Nanobody variants against a DUF551 protein from Acinetobacter towneri

The starting design is a 122-residue nanobody that finds no well-defined position on its target, a DUF551 domain-containing protein from Acinetobacter towneri. All structures and outcomes here are computed, and none has been tested at the bench.

Target sequence: MTDIHKEIDSLKAKSGYSGKPQQWQYGFDLACRELDKSKTVQGWISVDDNLPETEPNTVGVVCVVVCSLGNVYRARYTHDVDVGVDTKYWSEFAVNYNGKEYEHYEINAKITHWMPLPEPPTKECG

Starting nanobody: QVQLQESGGGLVQAGGSLRLSCAASGTTVSGNRMGWYRQAPGKERELVAGINPRGTTGYADSVKGRFTISRDNAKNTVYLQMNSLKPEDTAVYYCAVRKIIYDEEAYLYYYWGQGTQVTVSS

Predicted starting complex, target first:
Amino acid sequence: MTDIHKEIDSLKAKSGYSGKPQQWQYGFDLACRELDKSKTVQGWISVDDNLPETEPNTVGVVCVVVCSLGNVYRARYTHDVDVGVDTKYWSEFAVNYNGKEYEHYEINAKITHWMPLPEPPTKECG
Amino acid sequence: QVQLQESGGGLVQAGGSLRLSCAASGTTVSGNRMGWYRQAPGKERELVAGINPRGTTGYADSVKGRFTISRDNAKNTVYLQMNSLKPEDTAVYYCAVRKIIYDEEAYLYYYWGQGTQVTVSS
């Protein structure tokens, strides 16, 4: 993964950033901030390279996944270690609302990549 | 409401066989971790066999090779085939479903059937 901050520092040096008017510097900083956001969103991890860490016999870890058919959705990565069962699998969210419960079905499609669930957006109020 | 109803228990001589059934309602057997547990008098409830949503099965060492857990998703039912029964298999057998509950935080929760008595005589 490229270190975007080193690239930004290099561009500042090459452009003569410190000698530019404040309006130019602001525009430059805004563009760099948007570029940084774009690169942090692209962090897909191949299941062949790494899998989420999860504690055995817990609720597991919720991730964003993509399957071999190209569909992107949320899934839970679970590790069952019980009575000689030692298996890890992905399950999807299926809502069966009977008060506070949801059913989770193992995903039949092949999951190829995943990334951590993003943090929720900050709510902005007036 | 999640409900689990066991059946198929009874009295059997050592070396015999029994097949337990657990009919589920209010949930699916295919979408959840299902298990058979047993509790003998004066002992803690122990997991005997489990099956996860993928269909992967697991067994306690004391029953491995003799018991088989299976399910019929169309009938929403889990089974425990018990062969070569021994007196030490005598217990109340319970079916359970493990679910994830989302409240302020996520946690695992078990719903239990009422149990069915299995008695193995010498």

Residues are numbered sequentially along each chain, without an antibody numbering scheme. Each variant is built on the best design so far, the incumbent, and compared with it.

The first variant makes Leu108Asp in CDR3, and predicted affinity decreases. A carboxylate replaces a hydrophobic side chain, but neither version docks reliably, so no contact can be blamed.

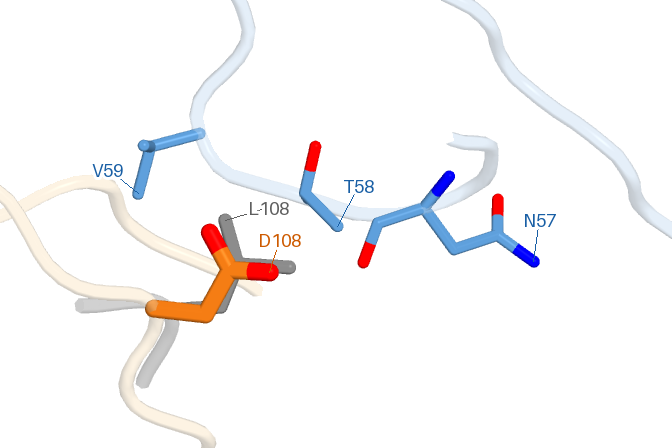
Leu108Asp beside target Asn57, Thr58 and Val59, with the old side chain gray, the new one orange and the target's residues blue. Here and below, any dashes link polar atoms that lie close in one sampled model; some don't hold up in repeat predictions, and the text doesn't count them.

With Thr57Ala in CDR2, predicted affinity is essentially unchanged. Trimming the threonine to a methyl group leaves the pose as uncertain as before.

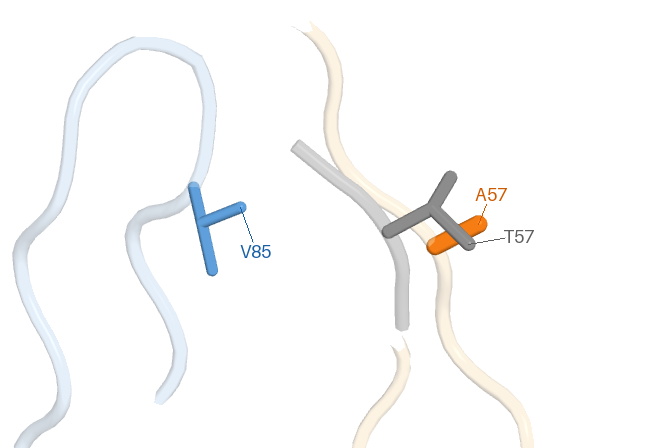
Thr57Ala shown with target Val85.

Pro53Thr and Arg54His, made together in CDR2, also leave predicted affinity about level. The loop gives up a rigid ring and a long positive side chain, and still has no dependable seat.

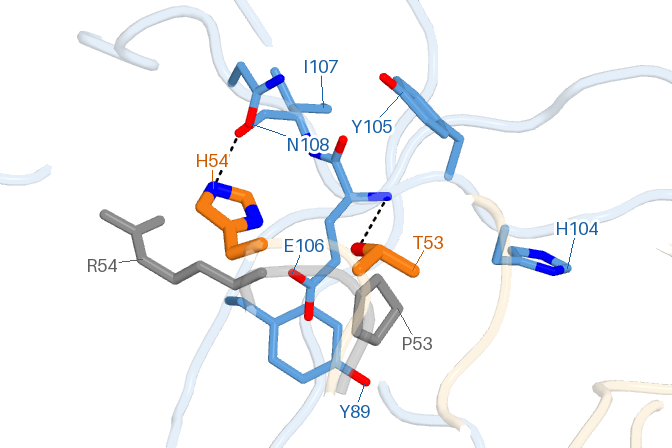
Pro53Thr and Arg54His near target Tyr89, His104 and Glu106.

Pairing Thr28Ser in CDR1 with Pro53Ala in CDR2 makes no real difference to predicted affinity. Both side chains shrink, the placement stays unresolved, and the starting design remains the incumbent.

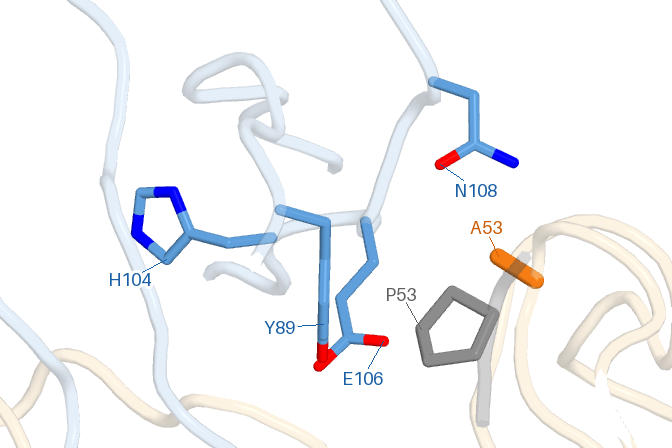
Pro53Ala with target Tyr89, His104, Glu106 and Asn108.

Next comes Arg54Pro in CDR2, and predicted affinity increases sharply. The nanobody now takes a defined pose, with Pro54 resting against target Tyr89. Proline offers the aromatic ring a compact nonpolar surface and restricts its own backbone. Following Pro53, it may hold the loop in a shape that fits this strand of the target. This variant becomes the incumbent.

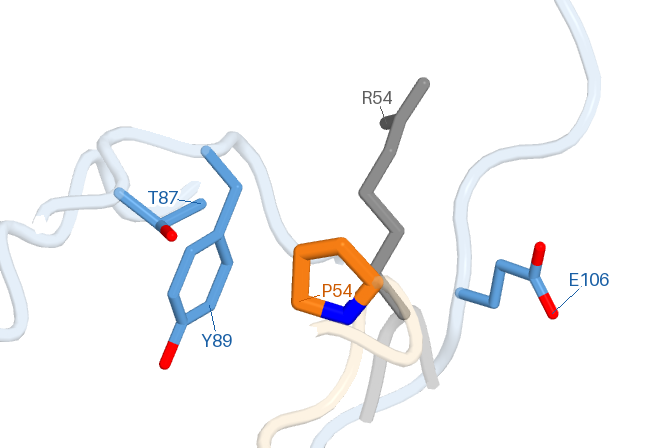
Arg54Pro beside target Thr87, Tyr89 and Glu106.

When the same position is changed again, Pro54Lys, predicted affinity decreases steeply. Lysine still lies against target Tyr89, and binder Thr56 picks up target Thr87, but over in CDR3 Ile100 loses its packing on target Tyr102. Touching Tyr89 is evidently not enough. Since arginine and histidine gave no settled pose either, proline's hold on the backbone is the likelier asset, and Pro54 stays.

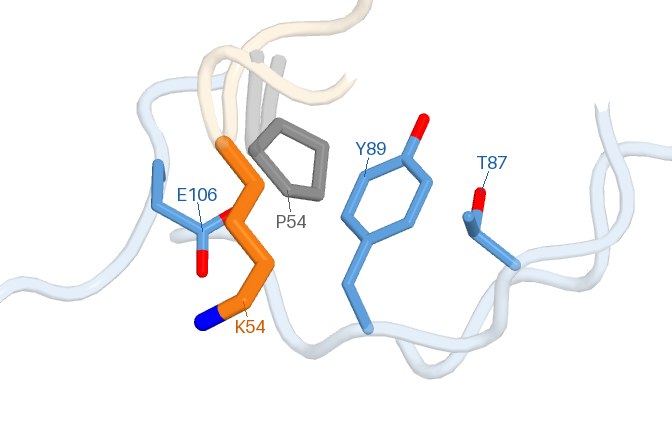
Pro54Lys among target Thr87, Tyr89 and Glu106.

Arg98Ala in CDR3 brings a large decrease in predicted affinity. The arginine forms a salt bridge with target Asp80 and a hydrogen bond to target Tyr89, whereas alanine keeps no lasting contact. Binder Leu108 also comes off target Val59. The long, positive side chain appears to anchor CDR3 at an acidic spot that a methyl group can neither reach nor complement.

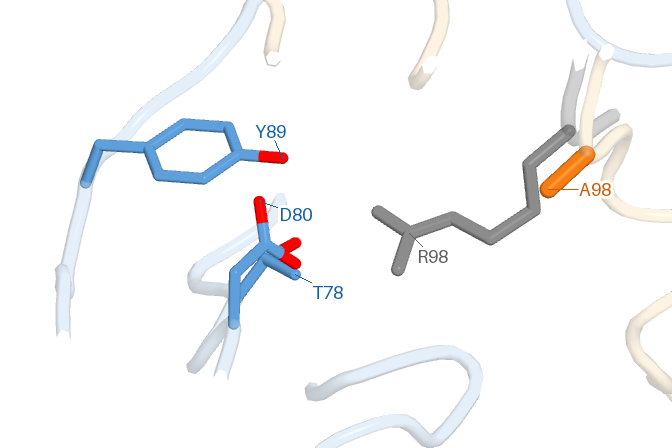
Arg98Ala with target Thr78, Asp80 and Tyr89.

Further along CDR3, Ala106Leu increases predicted affinity. Alanine touches only target Val59, while leucine keeps that contact and extends to target Tyr102. The binder's own Tyr102 stops packing on that target tyrosine, but fuller coverage of the valine and the ring seems to outweigh the loss. Leu106 joins Pro54 in the incumbent.

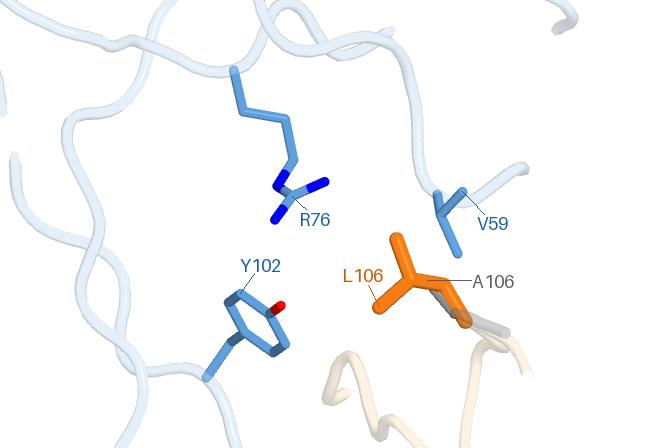
Ala106Leu beside target Val59, Arg76 and Tyr102.

Back in CDR2, Pro53Met leaves predicted affinity about where it was. Proline lies on target Tyr89 alone, and methionine spreads from there to Ser91, His104, Tyr105 and Glu106. Binder Asn52 and Thr56 both gain contact with target Thr87, while binder Arg98 loses its hydrogen bond to Tyr89. That loss, or the cost of ordering a flexible side chain, may cancel the wider footprint. Pro53 is retained.

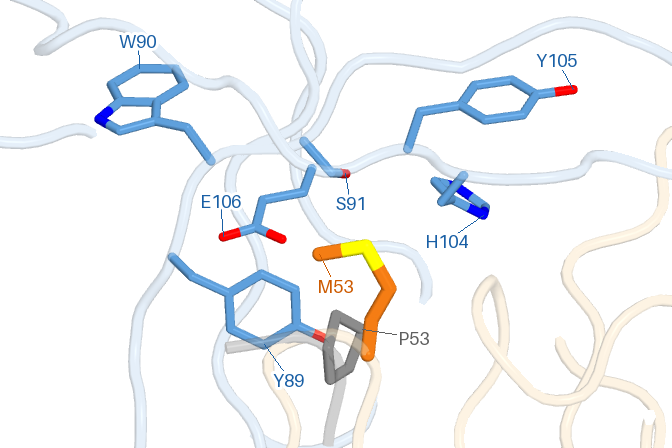
Pro53Met with target Tyr89, Ser91, His104, Tyr105 and Glu106.

In CDR1, the change Thr27Glu decreases predicted affinity. Threonine hydrogen-bonds to target Glu103, and glutamate puts a second negative charge beside that carboxylate. The salt bridge from binder Lys99 to Glu103 disappears too. A new one between binder Arg71 and target Glu106 does not make up for what looks like charge repulsion.

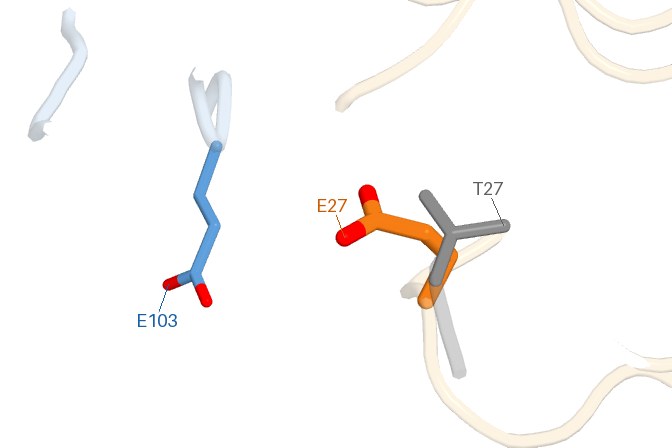
Thr27Glu next to target Glu103.

A variant combining Gly31Tyr and Arg33Lys in CDR1 shows a decrease in predicted affinity. Where glycine only grazes target His104, tyrosine packs on His104 and Tyr105, and lysine preserves arginine's salt bridge to target Asp82. Binder Lys99 gains packing on target Glu101, and binder Asp103 pairs with target Lys100. However, the hydrogen bonds from binder Thr27 to target Glu103 and from Lys99 to the backbone of target Tyr102 are lost. The bulky ring may disturb that network, though the effects of the two changes cannot be separated.

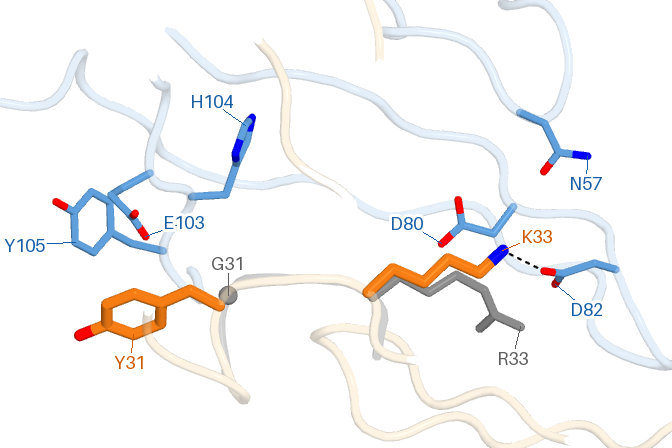
Gly31Tyr and Arg33Lys with target Asp80, Asp82, Glu103, His104 and Tyr105.

Predicted affinity holds steady with Thr56Ser in CDR2. Threonine packs against target Val85, whereas serine, lacking the methyl group, merely brushes Val85 and Thr87. Binder Asn52 gains a hydrogen bond to Thr87, which may offset the lighter packing. The incumbent keeps Thr56.

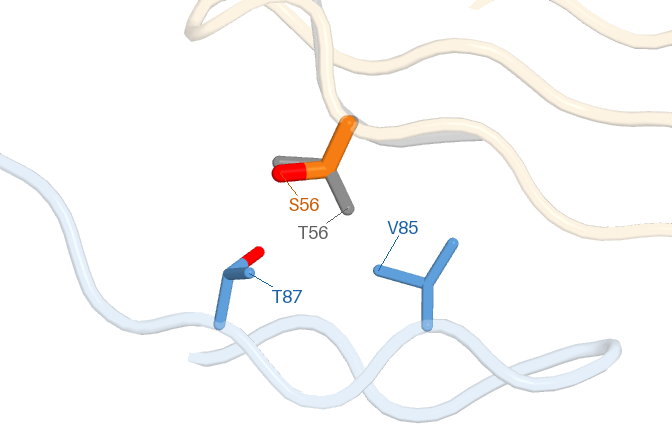
Thr56Ser near target Val85 and Thr87.

With Asn52Phe in CDR2 and Ile101Leu in CDR3 together, predicted affinity increases. Asparagine hydrogen-bonds to target Asp80 and touches Tyr89, while phenylalanine instead lies across target Asp80, Val83, Val85 and Thr87. The valines and the threonine methyl offer the kind of nonpolar surface that suits an aromatic ring. Leu101 packs on target Glu101 as isoleucine did, and binder Lys99 gains packing there too. The contacts point toward Phe52, but neither change is tried alone, and both are carried forward.

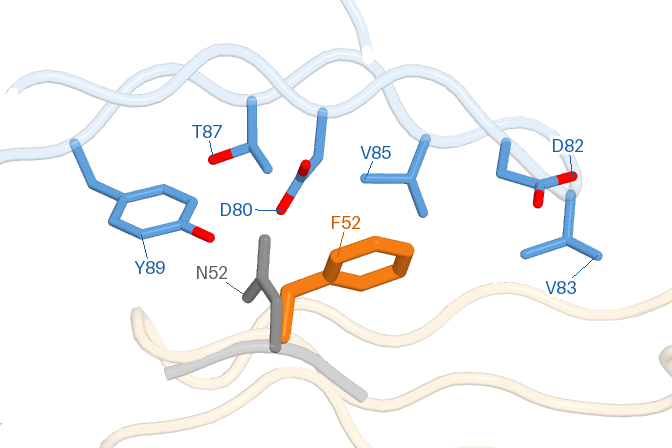
Asn52Phe with target Asp80, Val83, Val85 and Thr87.

Nearby in CDR2, Gly58Ile decreases predicted affinity substantially. Glycine makes only glancing contact with target Val83 and Val85, and isoleucine packs on Asp82 and Val85. But binder Leu47 and Phe52 both lose target Val83, and the backbone hydrogen bond from binder Tyr59 to that valine breaks. The branched side chain probably acts as a wedge where glycine lets the main chains approach closely.

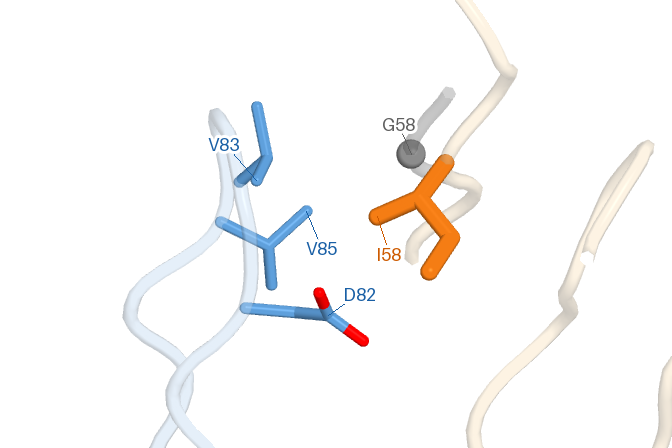
Gly58Ile beside target Asp82, Val83 and Val85.

The CDR1 change Arg33Ser produces a large decrease in predicted affinity. Arginine both packs against target Asp82 and forms a salt bridge with it. Serine manages a hydrogen bond to target Asp80 instead, and binder Phe52 slips off target Val83. A short, neutral side chain seems a poor substitute for the reach and charge of arginine at this acidic site.

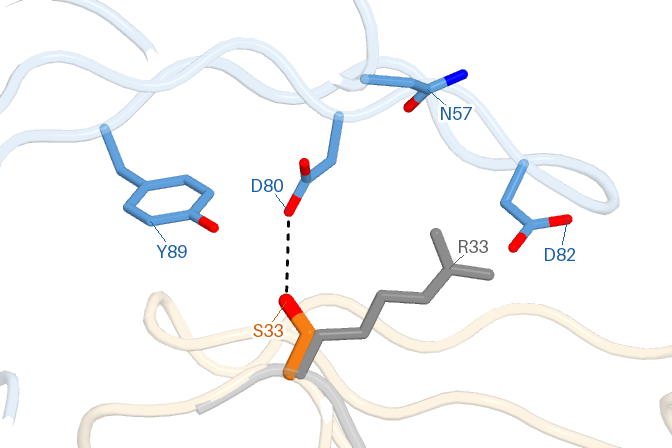
Arg33Ser with target Asp80, Asp82 and Tyr89.

Returning to CDR3, Leu106Asp has no clear effect on predicted affinity. Aspartate keeps leucine's packing on target Val59 and Tyr102, and adds a salt bridge to target Arg76 and a hydrogen bond to that tyrosine. The binder's Tyr102 also regains its packing on target Tyr102. These gains may just repay the cost of stripping water from a carboxylate. Reaching beyond alanine seems to matter more here than being hydrophobic, and Leu106 stays.

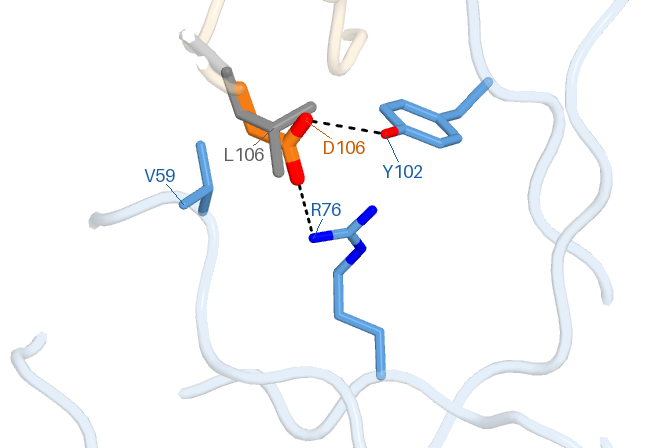
Leu106Asp beside target Val59, Arg76 and Tyr102.

After Tyr59Arg in CDR2, predicted affinity is much the same. Both residues make a backbone-to-backbone hydrogen bond with target Val83, which plausibly explains why such different side chains serve equally well. Tyr59 is kept.

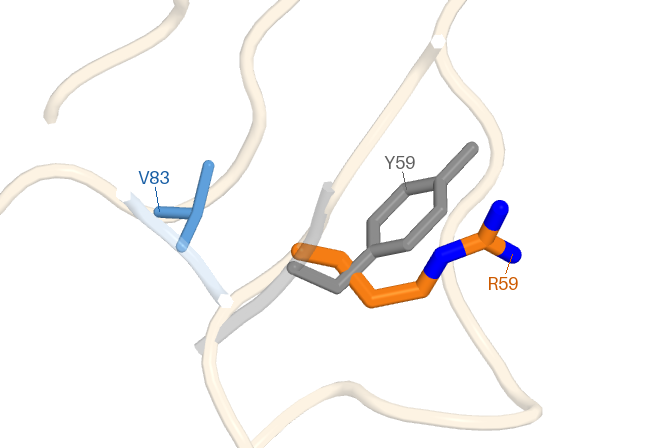
Tyr59Arg next to target Val83.

The best design overall carries Asn52Phe, Arg54Pro, Ile101Leu and Ala106Leu. Its predicted affinity is far above that of the starting nanobody, and its interface is modelled with confidence.

Final nanobody: QVQLQESGGGLVQAGGSLRLSCAASGTTVSGNRMGWYRQAPGKERELVAGIFPPGTTGYADSVKGRFTISRDNAKNTVYLQMNSLKPEDTAVYYCAVRKILYDEELYLYYYWGQGTQVTVSS

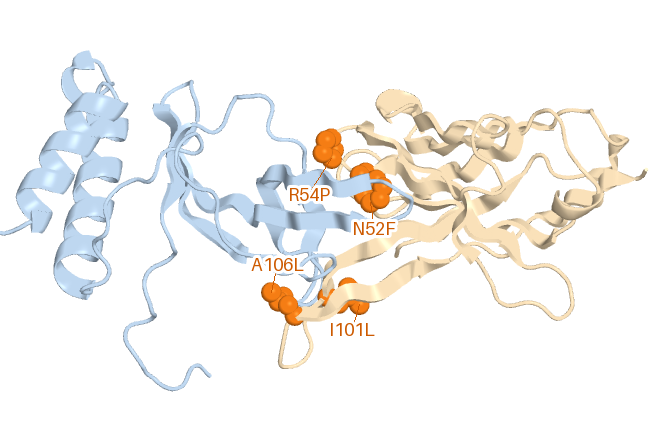
The final complex, with the target pale blue, the binder pale orange and the side chains that differ from the start as orange spheres.

The predictions favor a binder that meets this target's acidic residues with positive charges and hydrogen-bond donors. Binder Arg98 pairs with target Asp80 and binder Arg33 with target Asp82, and cutting either back to a small side chain is costly. Target Glu103 is held by binder Thr27, Thr28, Asn32 and Lys99, and an acid at position 27 is best avoided.

In CDR2, the predictions favor proline at 54 against target Tyr89, rather than a long basic residue. They favor glycine at 58, leaving room for the backbone bond to target Val83. Phenylalanine at 52 covers target Val83 and Val85, although its support comes only in combination with Leu101.

In CDR3, Ile100 and the backbone of binder Tyr102 hold the target stretch from Lys100 to His104. Position 106 does best with a side chain that spans target Val59 and Tyr102, either leucine or an aspartate that also engages target Arg76. Binder positions 53, 56 and 59 tolerate the substitutions tried. Throughout, the predictions give little reward for added contacts that come at the expense of the existing salt bridges and backbone hydrogen bonds.